# A minibinder at the surface of a VOC family protein

The target was a VOC family protein from Actinomycetes: MSVAPLRRQVLVACDPDVAYRFFMDEIGSWWPIASLGCFGEGSTVAFDGERIVETAPDGRTALWGTVVEARPPREIAFTWHPGRGPEEATRVALSFVGAGEGATLVTLVHTGWEVRPDPAAARGEYAGGWVTVLGRYADAPAVAGDAPGERWFVLEHTAGPAAPPEGVFASPDFPKHLAFLRELESRGQLVAGGPLPDDPGSGMTIARAADAVAAAELVRAAQRDDGAVAAGLLEVRVRPWRVVLSSV

The starting design was a 63-residue minibinder: MSKRLTDEELERQLEAKRRKYARDPEKARRAEKMIEYARRFAKEYGPITLSELALIEYMFMSR

Predicted structure:
Amino acid sequence: MSVAPLRRQVLVACDPDVAYRFFMDEIGSWWPIASLGCFGEGSTVAFDGERIVETAPDGRTALWGTVVEARPPREIAFTWHPGRGPEEATRVALSFVGAGEGATLVTLVHTGWEVRPDPAAARGEYAGGWVTVLGRYADAPAVAGDAPGERWFVLEHTAGPAAPPEGVFASPDFPKHLAFLRELESRGQLVAGGPLPDDPGSGMTIARAADAVAAAELVRAAQRDDGAVAAGLLEVRVRPWRVVLSSV
Amino acid sequence: MSKRLTDEELERQLEAKRRKYARDPEKARRAEKMIEYARRFAKEYGPITLSELALIEYMFMSR
């Protein structure tokens, strides 16, 4: 059975060029190295050319991966094998897409799990880890700003890896998704939402945020605070939507 | 905001749903599960709206 790609998203309140450069040039300032590094506390990580290298205080190095494609400021992809050799490398791809003025939706997609001894377990370990890592990145002052202007998002939900065979509605975690939608409504962010009848178990929510700060909070909530997503019952894909026509 | 149902209003709605599906044994079984779910959701997350109840009904009656 193949293991699905892992998608994790954050929104930062800055333009794509700033978001891209901060990700690349300052990874050592935001990566939680003490808990998520090969050498732990005191080590540093940086892009050294196309290589992502952690350096211990005693000078030992670990290669985490190598850039295989880059289209600044929009996209970068690299191999990923911290603690392992390149023969066991997975692939991480990031995109940096404008989400209204002064905001960038950063999407990380992690693939290539089949090279690992237990692909599902490897994906599971990263499912929480990328939330932590991208949260540190998005919390950094360098990518925090504010820009006015309402911006809209599509939230697409599908069954995740923890979905029971009977479907997502059978899970005791599904009410947590309803609670998330209720929170969006209470914040005035819910425009419309509901299941898609032609794709059982799927749903779509149209949401809006008043400014870049609220947009970052909305994307964070969709990834972290929706208890069904946090439990792996649902997967969410956030898409920016530039609404130019509306009759209602 | 949609109006949140009082406990009495919710129970009236749930009884109406039970009657709606009573003639089909399979749907009647689903209706009982739907009712239990709605009560549990209201208990844990507070009073629900008609829109939320409609979504819960869809969850059980579409399959």

The site centred on a helix of the target. Its nonpolar residues F174, P175 and L178 formed a patch with nearby F169 and P195, while R182 and E185 gave the site a charged edge.

The binder's second helix laid Y37, F41 and Y45 against target P175, and its third helix brought L55, Y58 and M59 to the rest of the patch. Target R182 formed a salt bridge with binder E52 and hydrogen bonds with the binder's backbone.

All structures and changes in binding described here were computed from predicted interfaces, not measured. Each new design was made from, and compared with, the best one so far, called the working design.

## F41L and Y58I

Replacing two aromatic residues of the binder, through F41L and Y58I, was predicted to impair binding. F41 had rested against target P175, L178 and R182, and Y58 against P195. With both rings gone, the binder could not be placed reliably on the target. Smaller side chains may have covered the patch less well, although this design could not separate the two effects. The starting sequence remained the working design.

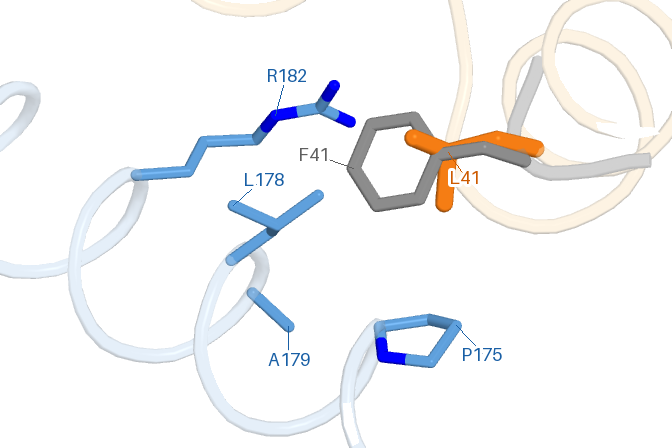
Binder substitution F41L, with the old side chain in gray, the new one in orange, and target P175, L178, A179 and R182 in blue. Dashes in these pictures mark polar contacts in a single prediction; the discussion ignores those that don't recur across predictions.

## I48Y

Predicted affinity was lower with I48Y. In the loop between the binder's second and third helices, I48 had only grazed target R182. The variant had no dependable bound arrangement, so its contacts offered no explanation, and isoleucine was kept.

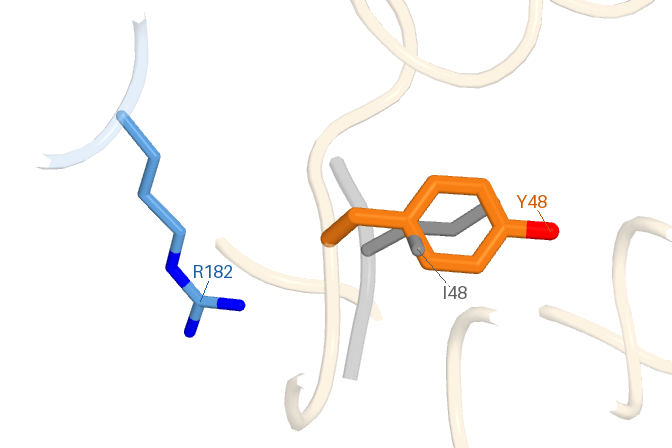
Binder substitution I48Y beside target R182.

## L55F

L55F, in the binder's third helix, was predicted to improve binding. Leucine had touched target L178 and P195. Phenylalanine kept those contacts and also reached F169 and F174, suggesting that its broad ring joined the aliphatic and aromatic parts of the patch. Near the binder's N-terminus, S2 gained a hydrogen bond to target E185 while M1 lost contact with that residue. L55F entered the working design.

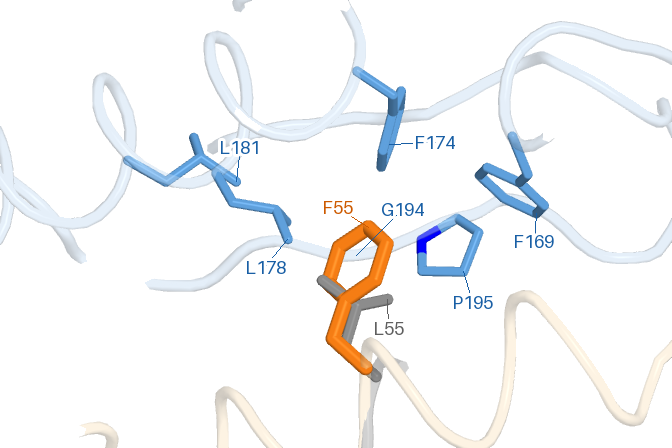
Binder substitution L55F among target F169, F174, L178, L181, G194 and P195.

## Y58L

One helical turn further along, Y58L lowered predicted affinity. In the working design, Y58 lay against target F169 and P195. Leucine reached only P195, and binder F55 also lost its contact with F169. The tyrosine ring probably supplied the reach needed to cover this end of the patch, and it was retained.

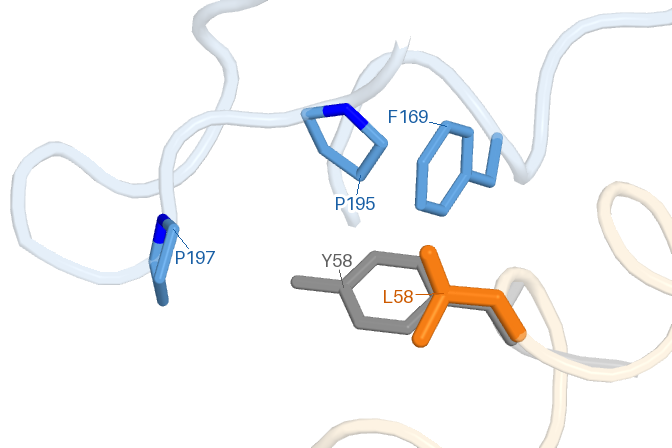
Binder substitution Y58L near target F169, P195 and P197.

## M59Y

Predicted affinity was much lower with M59Y. From the third helix, methionine had nestled against target F169 and F174, whereas the tyrosine variant yielded no trustworthy complex. A flexible, unbranched side chain can bend around aromatic neighbours in ways that a rigid ring cannot, which may have mattered here. M59 stayed.

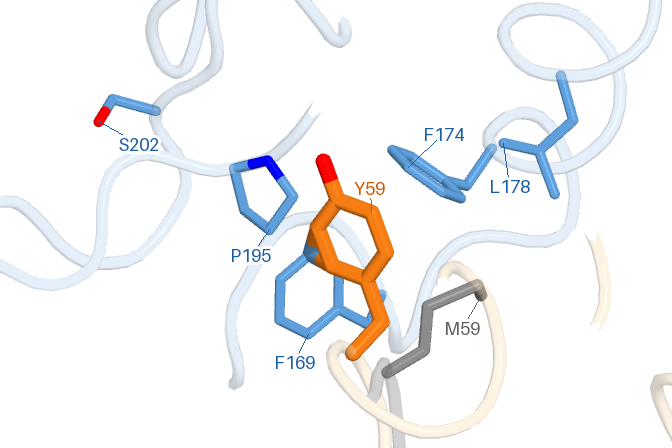
Binder substitution M59Y with target F169, F174, L178 and P195.

## Y37M

Y37M, in the second helix, was predicted to impair binding. Tyrosine had only brushed target F174, P175 and L178 in the working design, while methionine settled against P175. Elsewhere, binder F41, F55 and I56 gained contacts with target A179, G194 and L178, respectively, but binder S2 lost its hydrogen bond to E185. These mixed changes did not clearly explain the result, and the substitution was dropped despite its added packing.

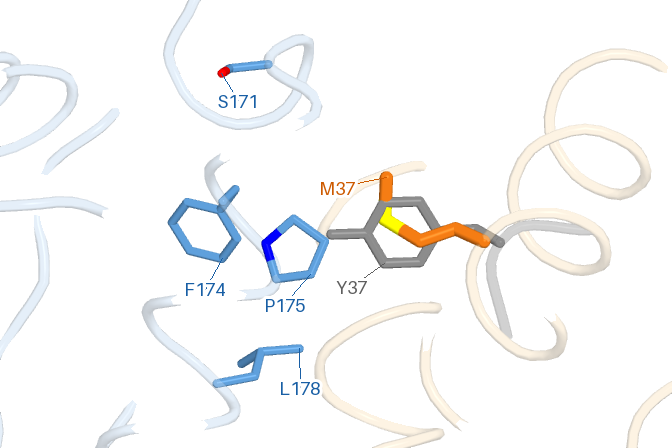
Binder substitution Y37M near target S171, F174, P175 and L178.

## F55E

F55E was predicted to impair binding severely. The phenylalanine had spanned target F169, F174, L178 and P195, and with glutamate the binder's position became uncertain. Burying a carboxylate among nonpolar groups strips it of water without offering a compensating partner, a likely penalty on top of losing the ring. F55 was kept.

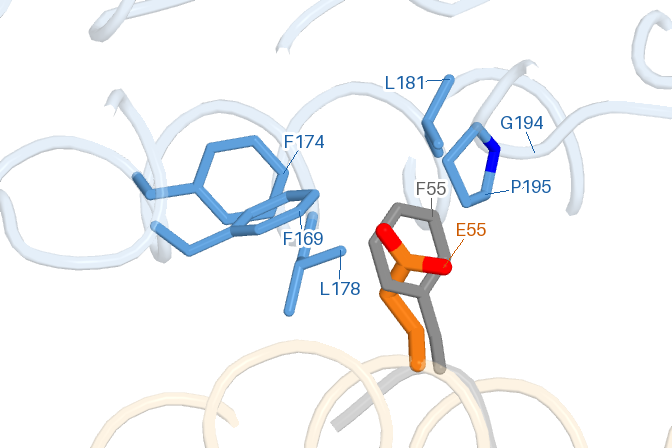
Binder substitution F55E facing target F169, F174, L178 and P195.

## F55I

At the same position, F55I gave lower predicted affinity. No reliable arrangement emerged to replace the ring's contacts across the patch. Nonpolar character alone seemed insufficient, since isoleucine, like the original leucine, lacked the reach and flat face of phenylalanine. The working design was unchanged.

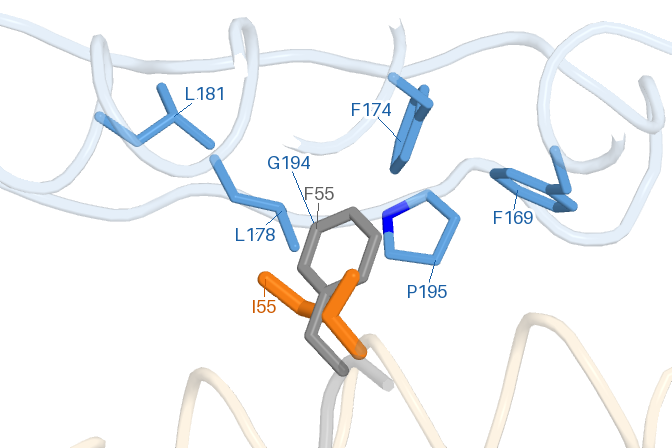
Binder substitution F55I with target F169, F174, L178 and P195.

## M59F

With M59F, predicted affinity was far lower. Methionine's fit against target F169 and F174 gave way to a complex that could not be modelled with confidence. Because phenylalanine and tyrosine fared alike, the likely difficulty was the bulk and rigidity of the ring rather than the tyrosine hydroxyl. Methionine again remained.

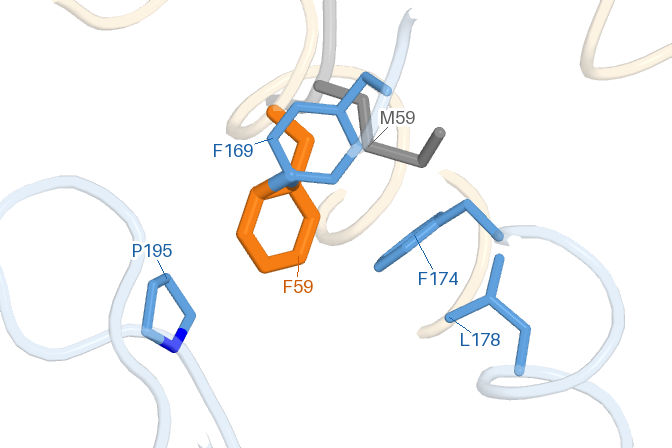
Binder substitution M59F beside target F169, F174, L178 and P195.

## F41L

Made alone, F41L was predicted to impair binding. Without the ring that had lain across target P175, L178 and R182, the binder had no well-defined placement. The substitution was therefore unfavorable even with Y58 intact and F55 present, perhaps because leucine could not span the same stretch of target helix. It was not carried forward.

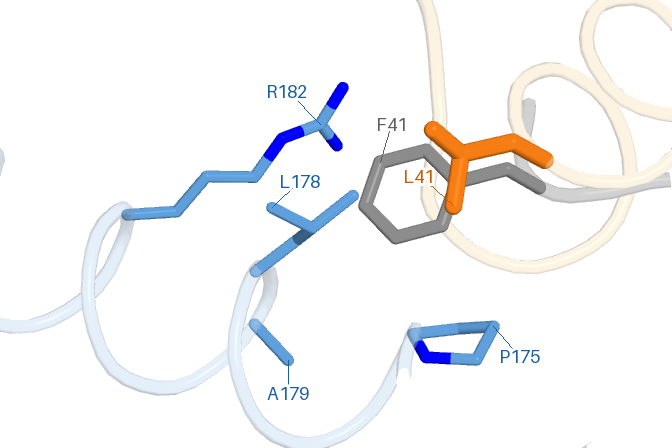
Binder substitution F41L opposite target P175, L178, A179 and R182.

## F41M and F55L

Together, F41M and F55L made predicted affinity much lower. The two binder rings had shared target L178, with F41 extending toward P175 and R182, and F55 toward F169, F174 and P195. The variant's contacts could not be assigned reliably. F55L undid an earlier gain and probably contributed, but the pair did not reveal each substitution's share. Both phenylalanines stayed.

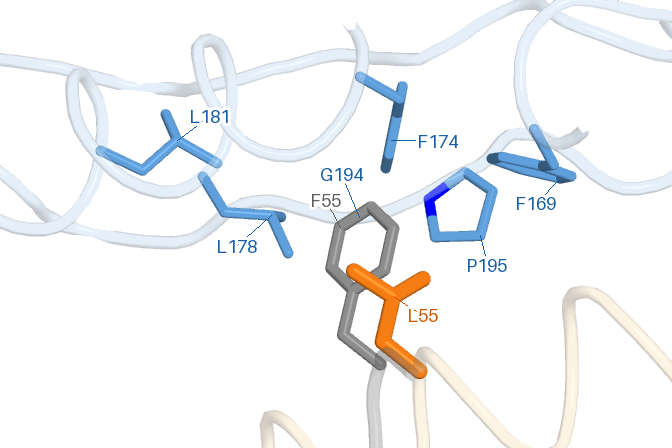
Binder substitution F55L among target F169, F174, L178 and P195.

## F41M

On its own, F41M lowered predicted affinity, though less sharply than it had with F55L. The binder again lacked a credible placement once the ring against target P175, L178 and R182 was removed. Neither flexible methionine nor branched leucine had matched phenylalanine, which suggested a preference for a broad, rigid surface. F41 was retained.

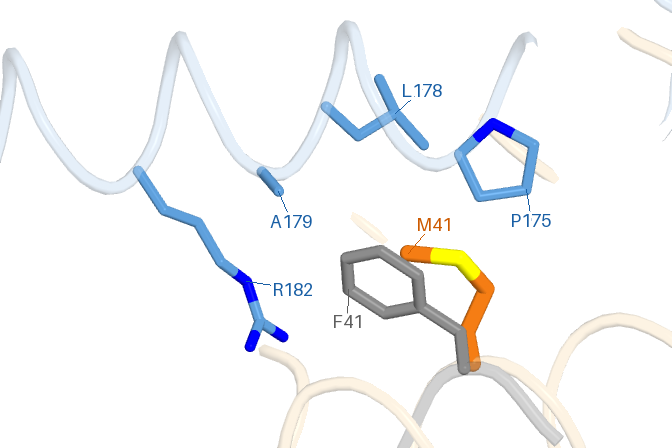
Binder substitution F41M near target P175, L178, A179 and R182.

## T49S and S51N

The combination of T49S and S51N was predicted to improve binding greatly. Binder position 49 lay in the loop before the third helix, and position 51 near the start of that helix. Neither made a consistent target contact before or after the change, and binder F55 lost its contact with target F169, so the contacts did not explain the gain.

Small polar residues can influence how a helix begins, making a local structural effect possible, but neither substitution was tested alone. Both entered the working design.

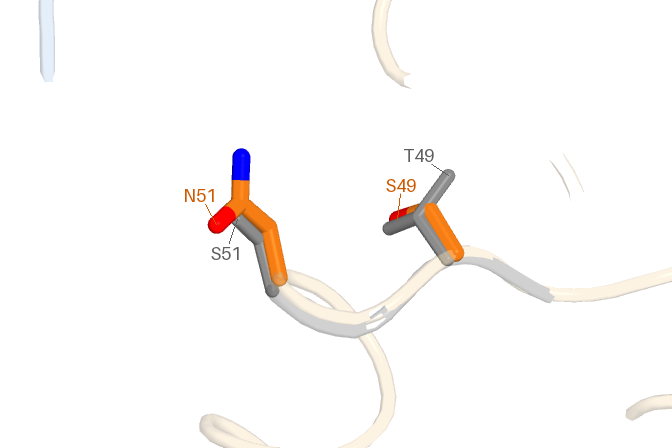
Binder substitutions T49S and S51N, with no target residue near enough to be drawn.

## Y45M

Predicted affinity was lower after Y45M, late in the second helix. Both tyrosine and methionine touched target A179 and made a backbone hydrogen bond to R182. These matching contacts left the difference unexplained, and tyrosine was kept.

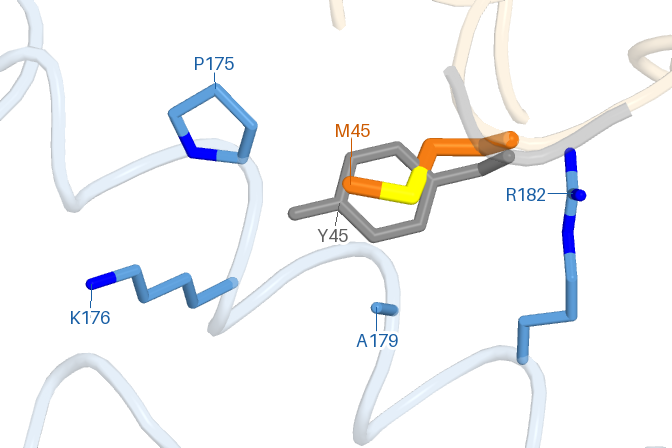
Binder substitution Y45M with target P175, K176, A179 and R182.

## E52I

E52I, in the third helix, gave higher predicted affinity. Glutamate had formed a salt bridge with target R182, whereas isoleucine lay against L178, L181 and R182. Binder R4 gained a salt bridge with target E183 and a hydrogen bond to S186, and binder F41 gained contact with A179. Binder S2 lost its hydrogen bonding to target E185.

An exposed salt bridge competes with water, and arginine has a nonpolar stem as well as a charged tip. Wider nonpolar packing, together with the new R4 interactions, plausibly outweighed what was lost. E52I was carried forward.

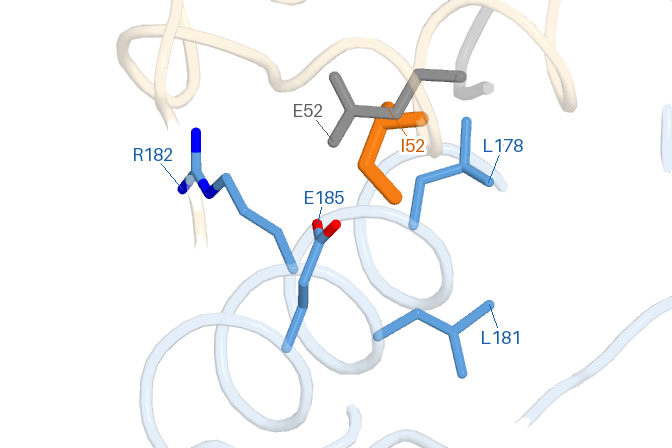
Binder substitution E52I beside target L178, L181, R182 and E185.

## The design with T49S, S51N, E52I and L55F

The best design overall combined these four substitutions: MSKRLTDEELERQLEAKRRKYARDPEKARRAEKMIEYARRFAKEYGPISLNILAFIEYMFMSR

Its predicted affinity was much higher than that of the starting design, and its interface was modelled with confidence. In this complex, binder S49 and N51 both formed hydrogen bonds with target E185. Those bonds had not been consistent when the pair was introduced, so they offered only a tentative explanation for its benefit. Binder F55 again touched target F169 and also reached L181.

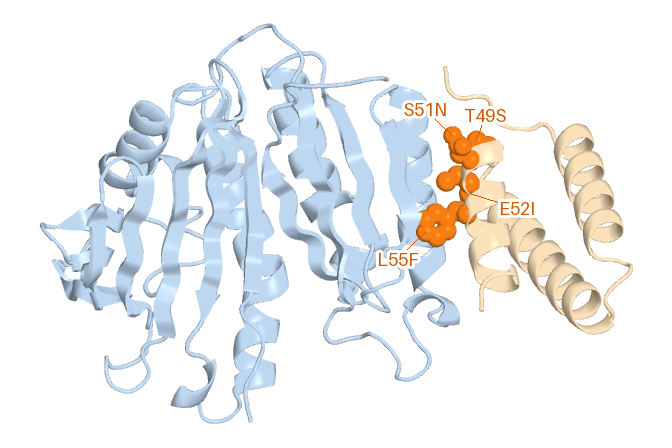
The final complex, with the target in pale blue, the binder in pale orange, and side chains that differ from the start as orange spheres.

## What the target favored

The predictions favored a nonpolar binder face with particular side-chain shapes. Phenylalanine suited position 41, against target P175, L178 and R182, and position 55, across F169, F174, L178 and P195. Tyrosine was preferred at 58, flexible methionine at 59, and isoleucine over glutamate at 52. Around this core, the best design placed R4 by target E183 and S186, the S49 and N51 pair by E185, and backbone groups by R182.

The predictions disfavored aliphatic replacements for the rings at binder positions 41, 55 and 58, and especially a negative charge at 55 or an aromatic ring at 59. For less evident reasons, they also favored keeping binder Y37, Y45 and I48.